A surface crowded with carboxylates is awkward to bind: its charges are well hydrated, and a partner has to make up for the water it displaces while reaching the few nonpolar side chains among them. This acyl carrier protein, from Bacteria candidate phyla, posed that problem for a 76-residue minibinder.

Target sequence: MDKVILDKLYQIISQHTGVDPNDISPEQDFVDDLNISELELAEIISTIEDELEIEIDPEDAKAIRTVADLAIIIEEAGYL

Starting binder: QRRAAFSLVNFLSPADLRLLIRMERSLDRWIEYLEDRVKEADGDGDEEEKEAYEELLEIKRARLRRVREAIEEREQ

Predicted complex (target, then binder):
């Protein structure tokens, strides 16, 4: 798991939710642990797509549950 | 190996037509999902949620227009 990717995700999640980045961890579930709504998650995904210039497949986006799930998608897209 | 995400750089440079068609299909499915969310928010009377989903929907529609233009250019 790439720390640079995780740190970027923590900042984006924090921007949308107000959660302190230091309180975010890879194993946390967006809905169950971070209390992020379906809309907020869609907004986070859209922000990532824009900042990283990628397009995430909706079937894979629908399967996202944890912060790590999203980080893996980004890593596989060849983000650097 | 199937990737979960497509690089937008591929359609800004010479990209494989197959990748562009896959991206078009991905965007069509995003639009269908987001249209359903707009309809549901509208039915609930939640104008803020509706407007937020409409903003996301326009982002995907704009990308789809660019992808379709790229496909059309390669089919000529």
């Amino acid at each position: 798991m790439d720390k640079v990717i995780l740190d970027k995700l923590y900042q984006i999640i924090s921007q949308h939710t107000g959660v302190d980045p230091n309180d975010i961890s890879p194993e946390q579930d967006f809905v169950d642990d971070l209390n992020i709504s379906e809309l907020e998650l869609a907004e986070i995904i859209s922000t990532i797509e824009d900042e990283l210039e990628i397009e995430i497949d909706p079937e894979d986006a629908k399967a996202i549950r944890t912060v790590a799930d999203l980080a893996i998608i980004i890593e596989e897209a060849g983000y650097l | 190996q199937r990737r979960a995400a497509f690089s937008l750089v591929n359609f800004l440079s010479p990209a494989d037509l197959r990748l562009l068609i896959r991206m078009e299909r991905s965007l069509d499915r995003w639009i269908e999902y987001l249209e359903d969310r707009v309809k549901e928010a509208d039915g609930d009377g939640d104008e803020e949620e509706k407007e937020a989903y409409e903003e996301l929907l326009e982002i995907k529609r704009a990308r789809l227009r660019r992808v379709r233009e790229a496909i059309e250019e390669r089919e000529q």

All structures and effects below came from computational prediction, and none was confirmed by experiment. Each mutant carried one swap and was compared with the reference, the best design up to that point.

## Mutant 1: A4D

With A4D, the binder's predicted engagement with the target was severely impaired. Binder Ala4, in a loop, had made a backbone hydrogen bond with target Asp57 and rested against Asp60 and Ile73. Asp4 kept no stable contact, and the pose shifted. Repulsion from the target's aspartates was a plausible cause.

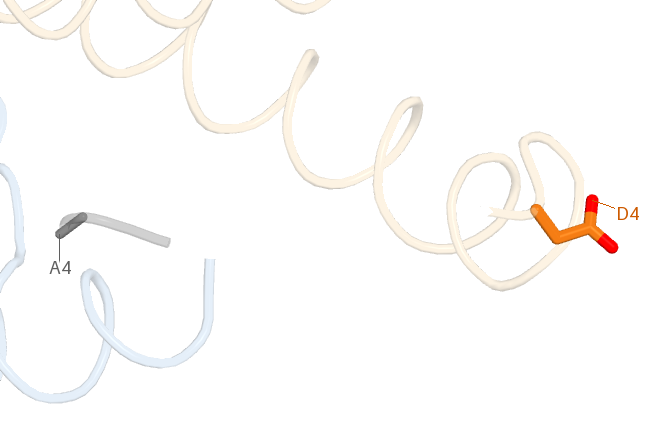
A4D with the old binder overlaid on the new pose, the old side chain gray and the new one orange; target residues, blue in these close-ups, are too distant to appear. Dashes in these pictures mark polar contacts in a single prediction; only those that persist from model to model count as bonds in the text.

## Mutant 2: R2Q

R2Q was a probable wash. The salt bridge from binder loop residue Arg2 to target Asp60 disappeared, and Gln2 found no lasting partner. An ion pair so near the chain's end may have been too exposed to contribute much.

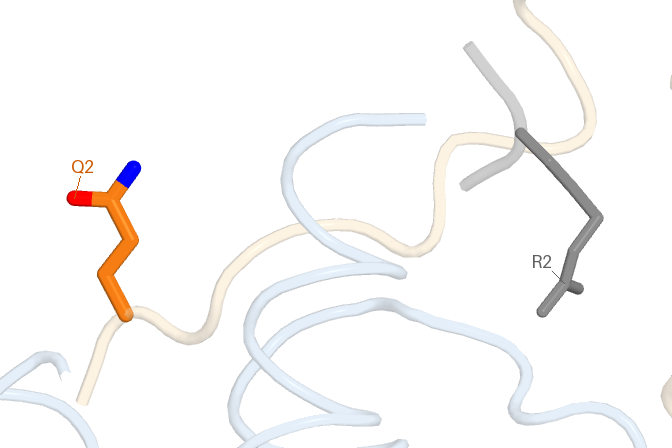
R2Q with the old binder overlaid on the new pose and no target residue near enough to draw.

## Mutant 3: R29H

R29H left a much weaker predicted binder. Arg29, on the binder's first helix, had only grazed target Pro58 and Glu59, yet the mutant could not be placed reliably on the target. Those faint contacts did not explain the loss, though a rigid ring may have fitted worse than a flexible chain.

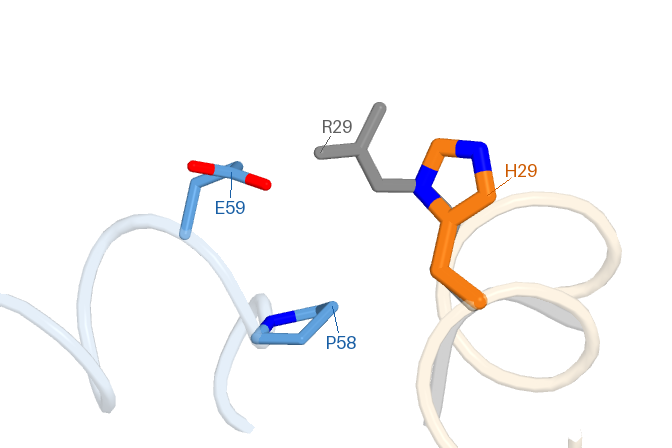
R29H overlaid on the earlier pose, with target Pro58 and Glu59.

## Mutant 4: K60N

K60N was classed as strongly affinity-reducing in the prediction. From the binder's second helix, Lys60 had formed salt bridges with target Glu49 and Glu55. With the shorter, neutral asparagine, no dependable pose emerged, suggesting that these carboxylates needed a positive charge within reach.

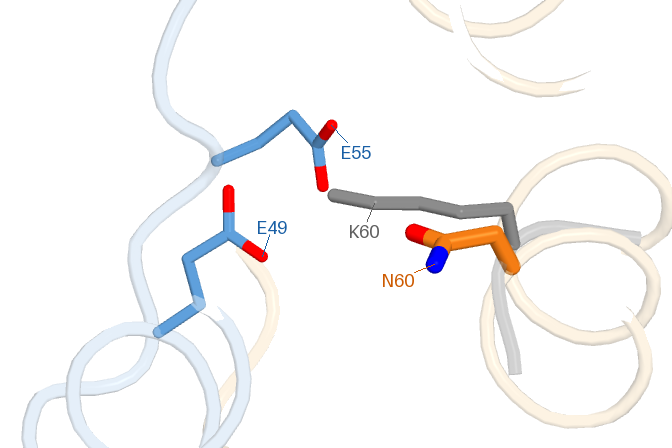
K60N overlaid on the earlier pose, with target Glu49 and Glu55.

## Mutant 5: R29G

R29G likely made a better binder than the reference. Binder Gly29 lost the arginine's light touch on target Glu59 and still just brushed Pro58. With no new contact to account for the gain, relief of crowding was a possible reason, consistent with the histidine result. This mutant became the reference.

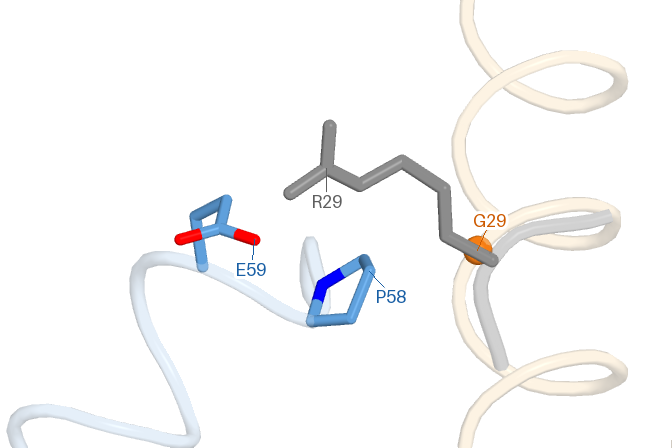
R29G beside target Pro58 and Glu59.

## Mutant 6: Y53R

Once the binder took on Y53R, its expected engagement fell sharply. Tyr53, on the second helix, had lain against target Leu39, and the arginine mutant had no trustworthy pose. Even on this acidic target, positive charge apparently could not replace an aromatic face covering a leucine.

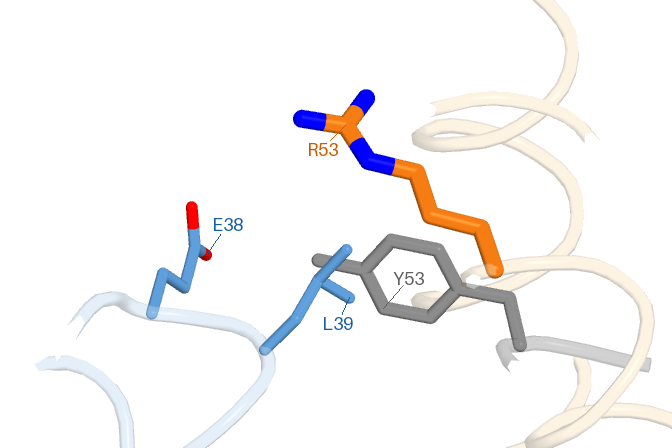
Y53R beside target Glu38 and Leu39.

## Mutant 7: L8V

L8V probably made no difference. Binder loop residue Leu8 had no persistent contact in the current reference. Val8 made a backbone hydrogen bond with target Glu53 and packed against Glu53 and Ile54, as leucine had in the starting design. Their return brought no clear benefit, so Leu8 stayed.

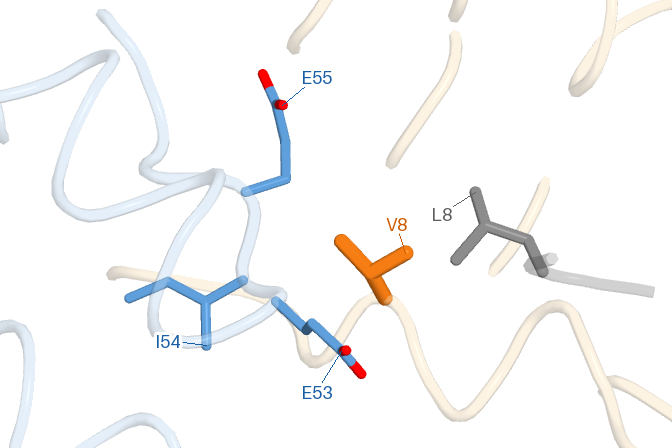
L8V with the old binder overlaid on the new pose, showing target Glu53, Ile54 and Glu55.

## Mutant 8: A4Q

A4Q left a binder predicted to be about equally good. Neither Ala4 in this reference nor Gln4 held a regular contact with the target. Tolerance of a larger, neutral side chain hinted that aspartate's problem had been charge, although the two swaps were made in different references.

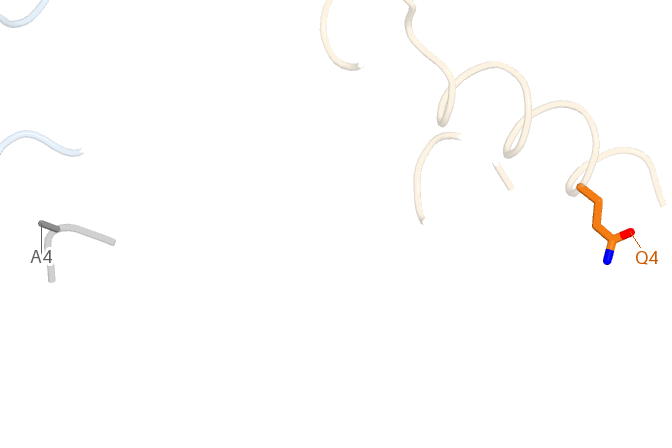
A4Q with the old binder overlaid on the new pose and no target residue in range.

## Mutant 9: Y33F

Y33F was classed as affinity-neutral in the model. Tyr33, on the binder's first helix, had hydrogen-bonded to target Glu38, whereas Phe33, lacking the hydroxyl, simply packed against it. Binder Tyr53 gained a hydrogen bond to Glu38, Arg37 packed against that glutamate, and Arg3 bonded to the backbone of target Ala77. These additions may have offset the loss. Tyr33 was retained.

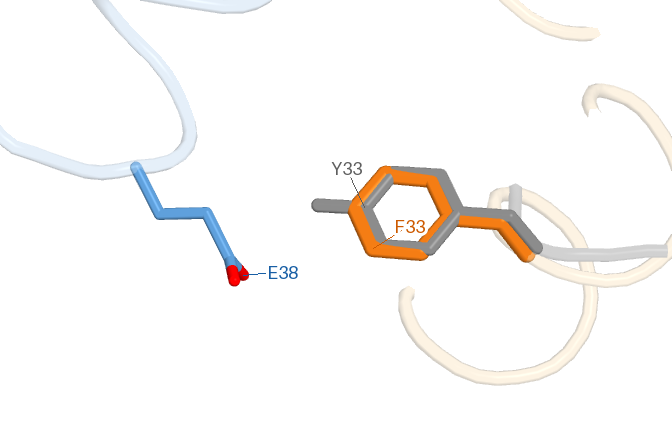
Y33F beside target Glu38.

## Mutant 10: A5G

A5G was likely on par with the reference. Ala5, in the binder's short strand, had touched target Ile56 in the starting design, but neither it nor Gly5 did so consistently here. The methyl group seemed dispensable.

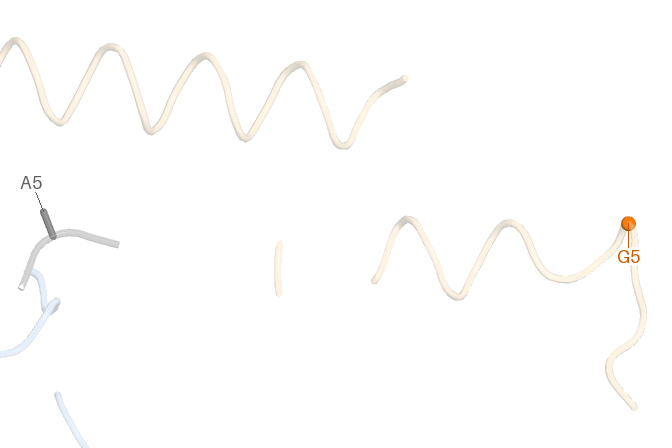
A5G with the old binder overlaid on the new pose and no target residue close enough to show.

## Mutant 11: L27E

With L27E in place, predicted engagement was impaired. Leu27, on the binder's first helix, had packed against target Glu55. Glu27 did too, but brought its negative charge close to target Glu49 and Glu55. The pose moved, and Glu55 lost its hydrogen bond with binder Trp30 and its salt bridge with Lys60.

Binder Ser26 gained packing against Glu55 and a hydrogen bond to the target's Ile56 backbone, while Arg63 paired with target Asp50. These evidently did not make up for the likely repulsion and the lost bonds.

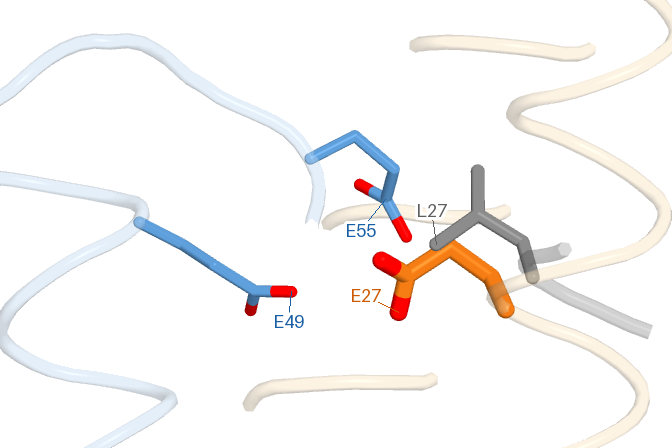
L27E beside target Glu49 and Glu55.

## Mutant 12: G29W

G29W was a probable impairment, and a large one. Binder Gly29 had sat just within reach of target Pro58, and tryptophan left the complex without a credible pose. Taken together, the results here suggested tight space: glycine fitted best, arginine could bend away, and rigid rings could not.

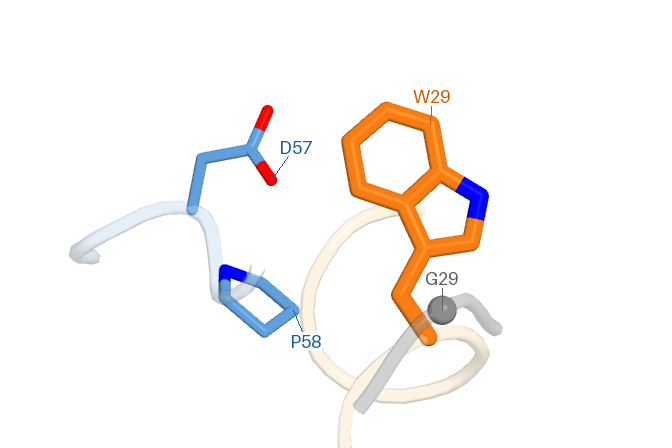
G29W beside target Asp57 and Pro58.

## Mutant 13: K60S

K60S left the binder far weaker by prediction. Serine could not reproduce the salt bridges from binder Lys60 to target Glu49 and Glu55, and the pose became uncertain. As with asparagine, a small polar group seemed no substitute for lysine's length and charge.

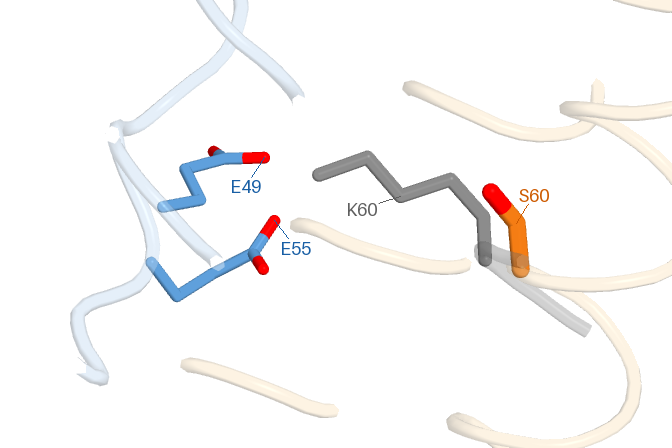
K60S overlaid on the earlier pose, with target Glu49 and Glu55.

## Mutant 14: A52R

A52R was classed as affinity-enhancing in the prediction. Ala52, on the binder's second helix, had packed against target Leu39. Arg52 kept that contact and added a salt bridge to target Glu43. Unlike arginine at position 53, it displaced no aromatic ring, and its long chain probably served the leucine while its tip served the glutamate. This mutant became the reference, carrying R29G/A52R.

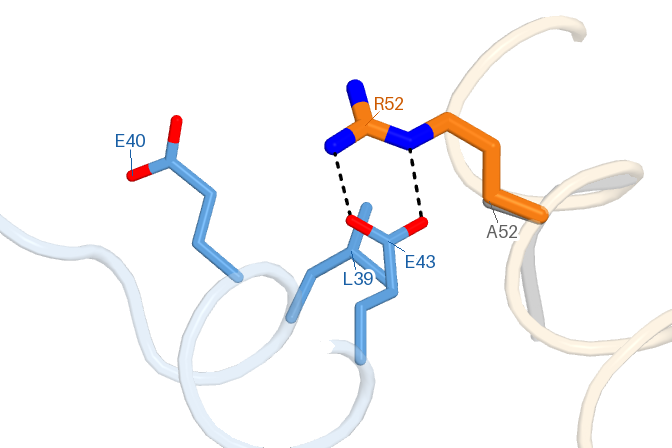
A52R beside target Leu39, Glu40 and Glu43.

## Mutant 15: R63K

R63K likely matched the reference. On the binder's second helix, Lys63 made the same salt bridges with target Glu49 and Glu55 as Arg63 had. Either long, positive side chain appeared adequate, and arginine stayed.

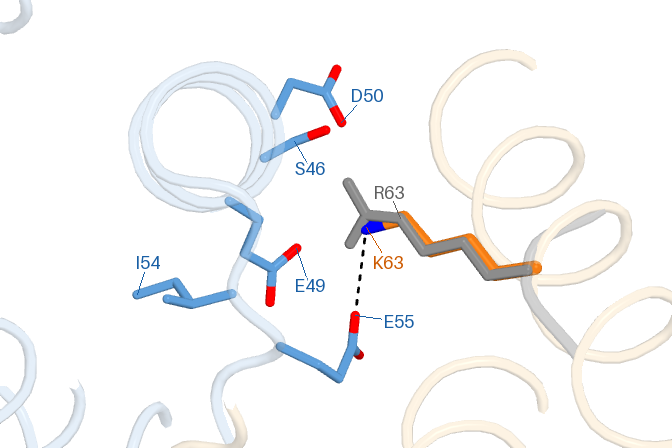
R63K among target Ser46, Glu49, Asp50, Ile54 and Glu55.

## Mutant 16: M23Y

When the binder took on M23Y, its expected engagement was preserved. Met23, on the first helix, had only skimmed target Glu55, while Tyr23 packed against Ile54 and Glu55. The pose shifted, and binder Ser26 gained a hydrogen bond to target Asp57. The added contacts gave no clear advantage, and the swap was not kept.

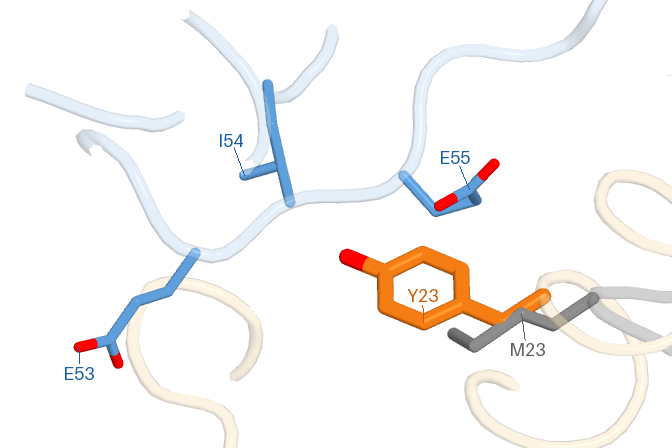
M23Y beside target Glu53, Ile54 and Glu55.

## What the predictions favored

The best design was R29G/A52R, predicted to bind far better than the starting binder and modelled with a confident interface.

Final binder: QRRAAFSLVNFLSPADLRLLIRMERSLDGWIEYLEDRVKEADGDGDEEEKERYEELLEIKRARLRRVREAIEEREQ

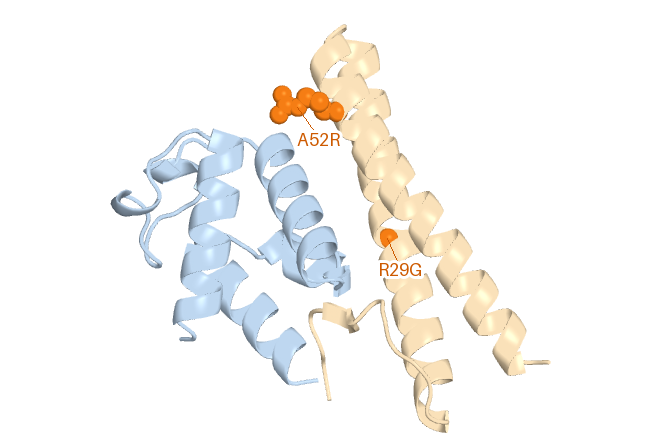
The final complex, with the target pale blue, the binder pale orange and the side chains changed from the start as orange spheres.

The predictions favored long, positive side chains facing target Glu49 and Glu55: lysine at binder position 60, and arginine or lysine at 63. Around target Leu39, they favored tyrosine at 53 and an arginine at 52 that also reached Glu43. Position 29, beside target Pro58, did best as glycine, and position 33 accepted tyrosine or phenylalanine against Glu38.

Binder Trp30 lay against target Ile45, Pro58 and Ala61 and hydrogen-bonded to Glu55 and the Ile56 backbone, while binder Leu56 covered target Ala42 and Glu43. Neither was swapped, so their importance was inferred from structure alone. Binder residues 4, 6 and 8 made backbone hydrogen bonds with target Asp57, Glu55 and Glu53, though contacts in this stretch came and went, and the uncharged swaps there changed little.

The predictions argued against acidic residues at binder positions 4 and 27, rings at 29, short neutral side chains at 60, and trading the aromatic ring at 53 for a charge. Overall, they favored positive charge that reached a target carboxylate while leaving nonpolar packing intact.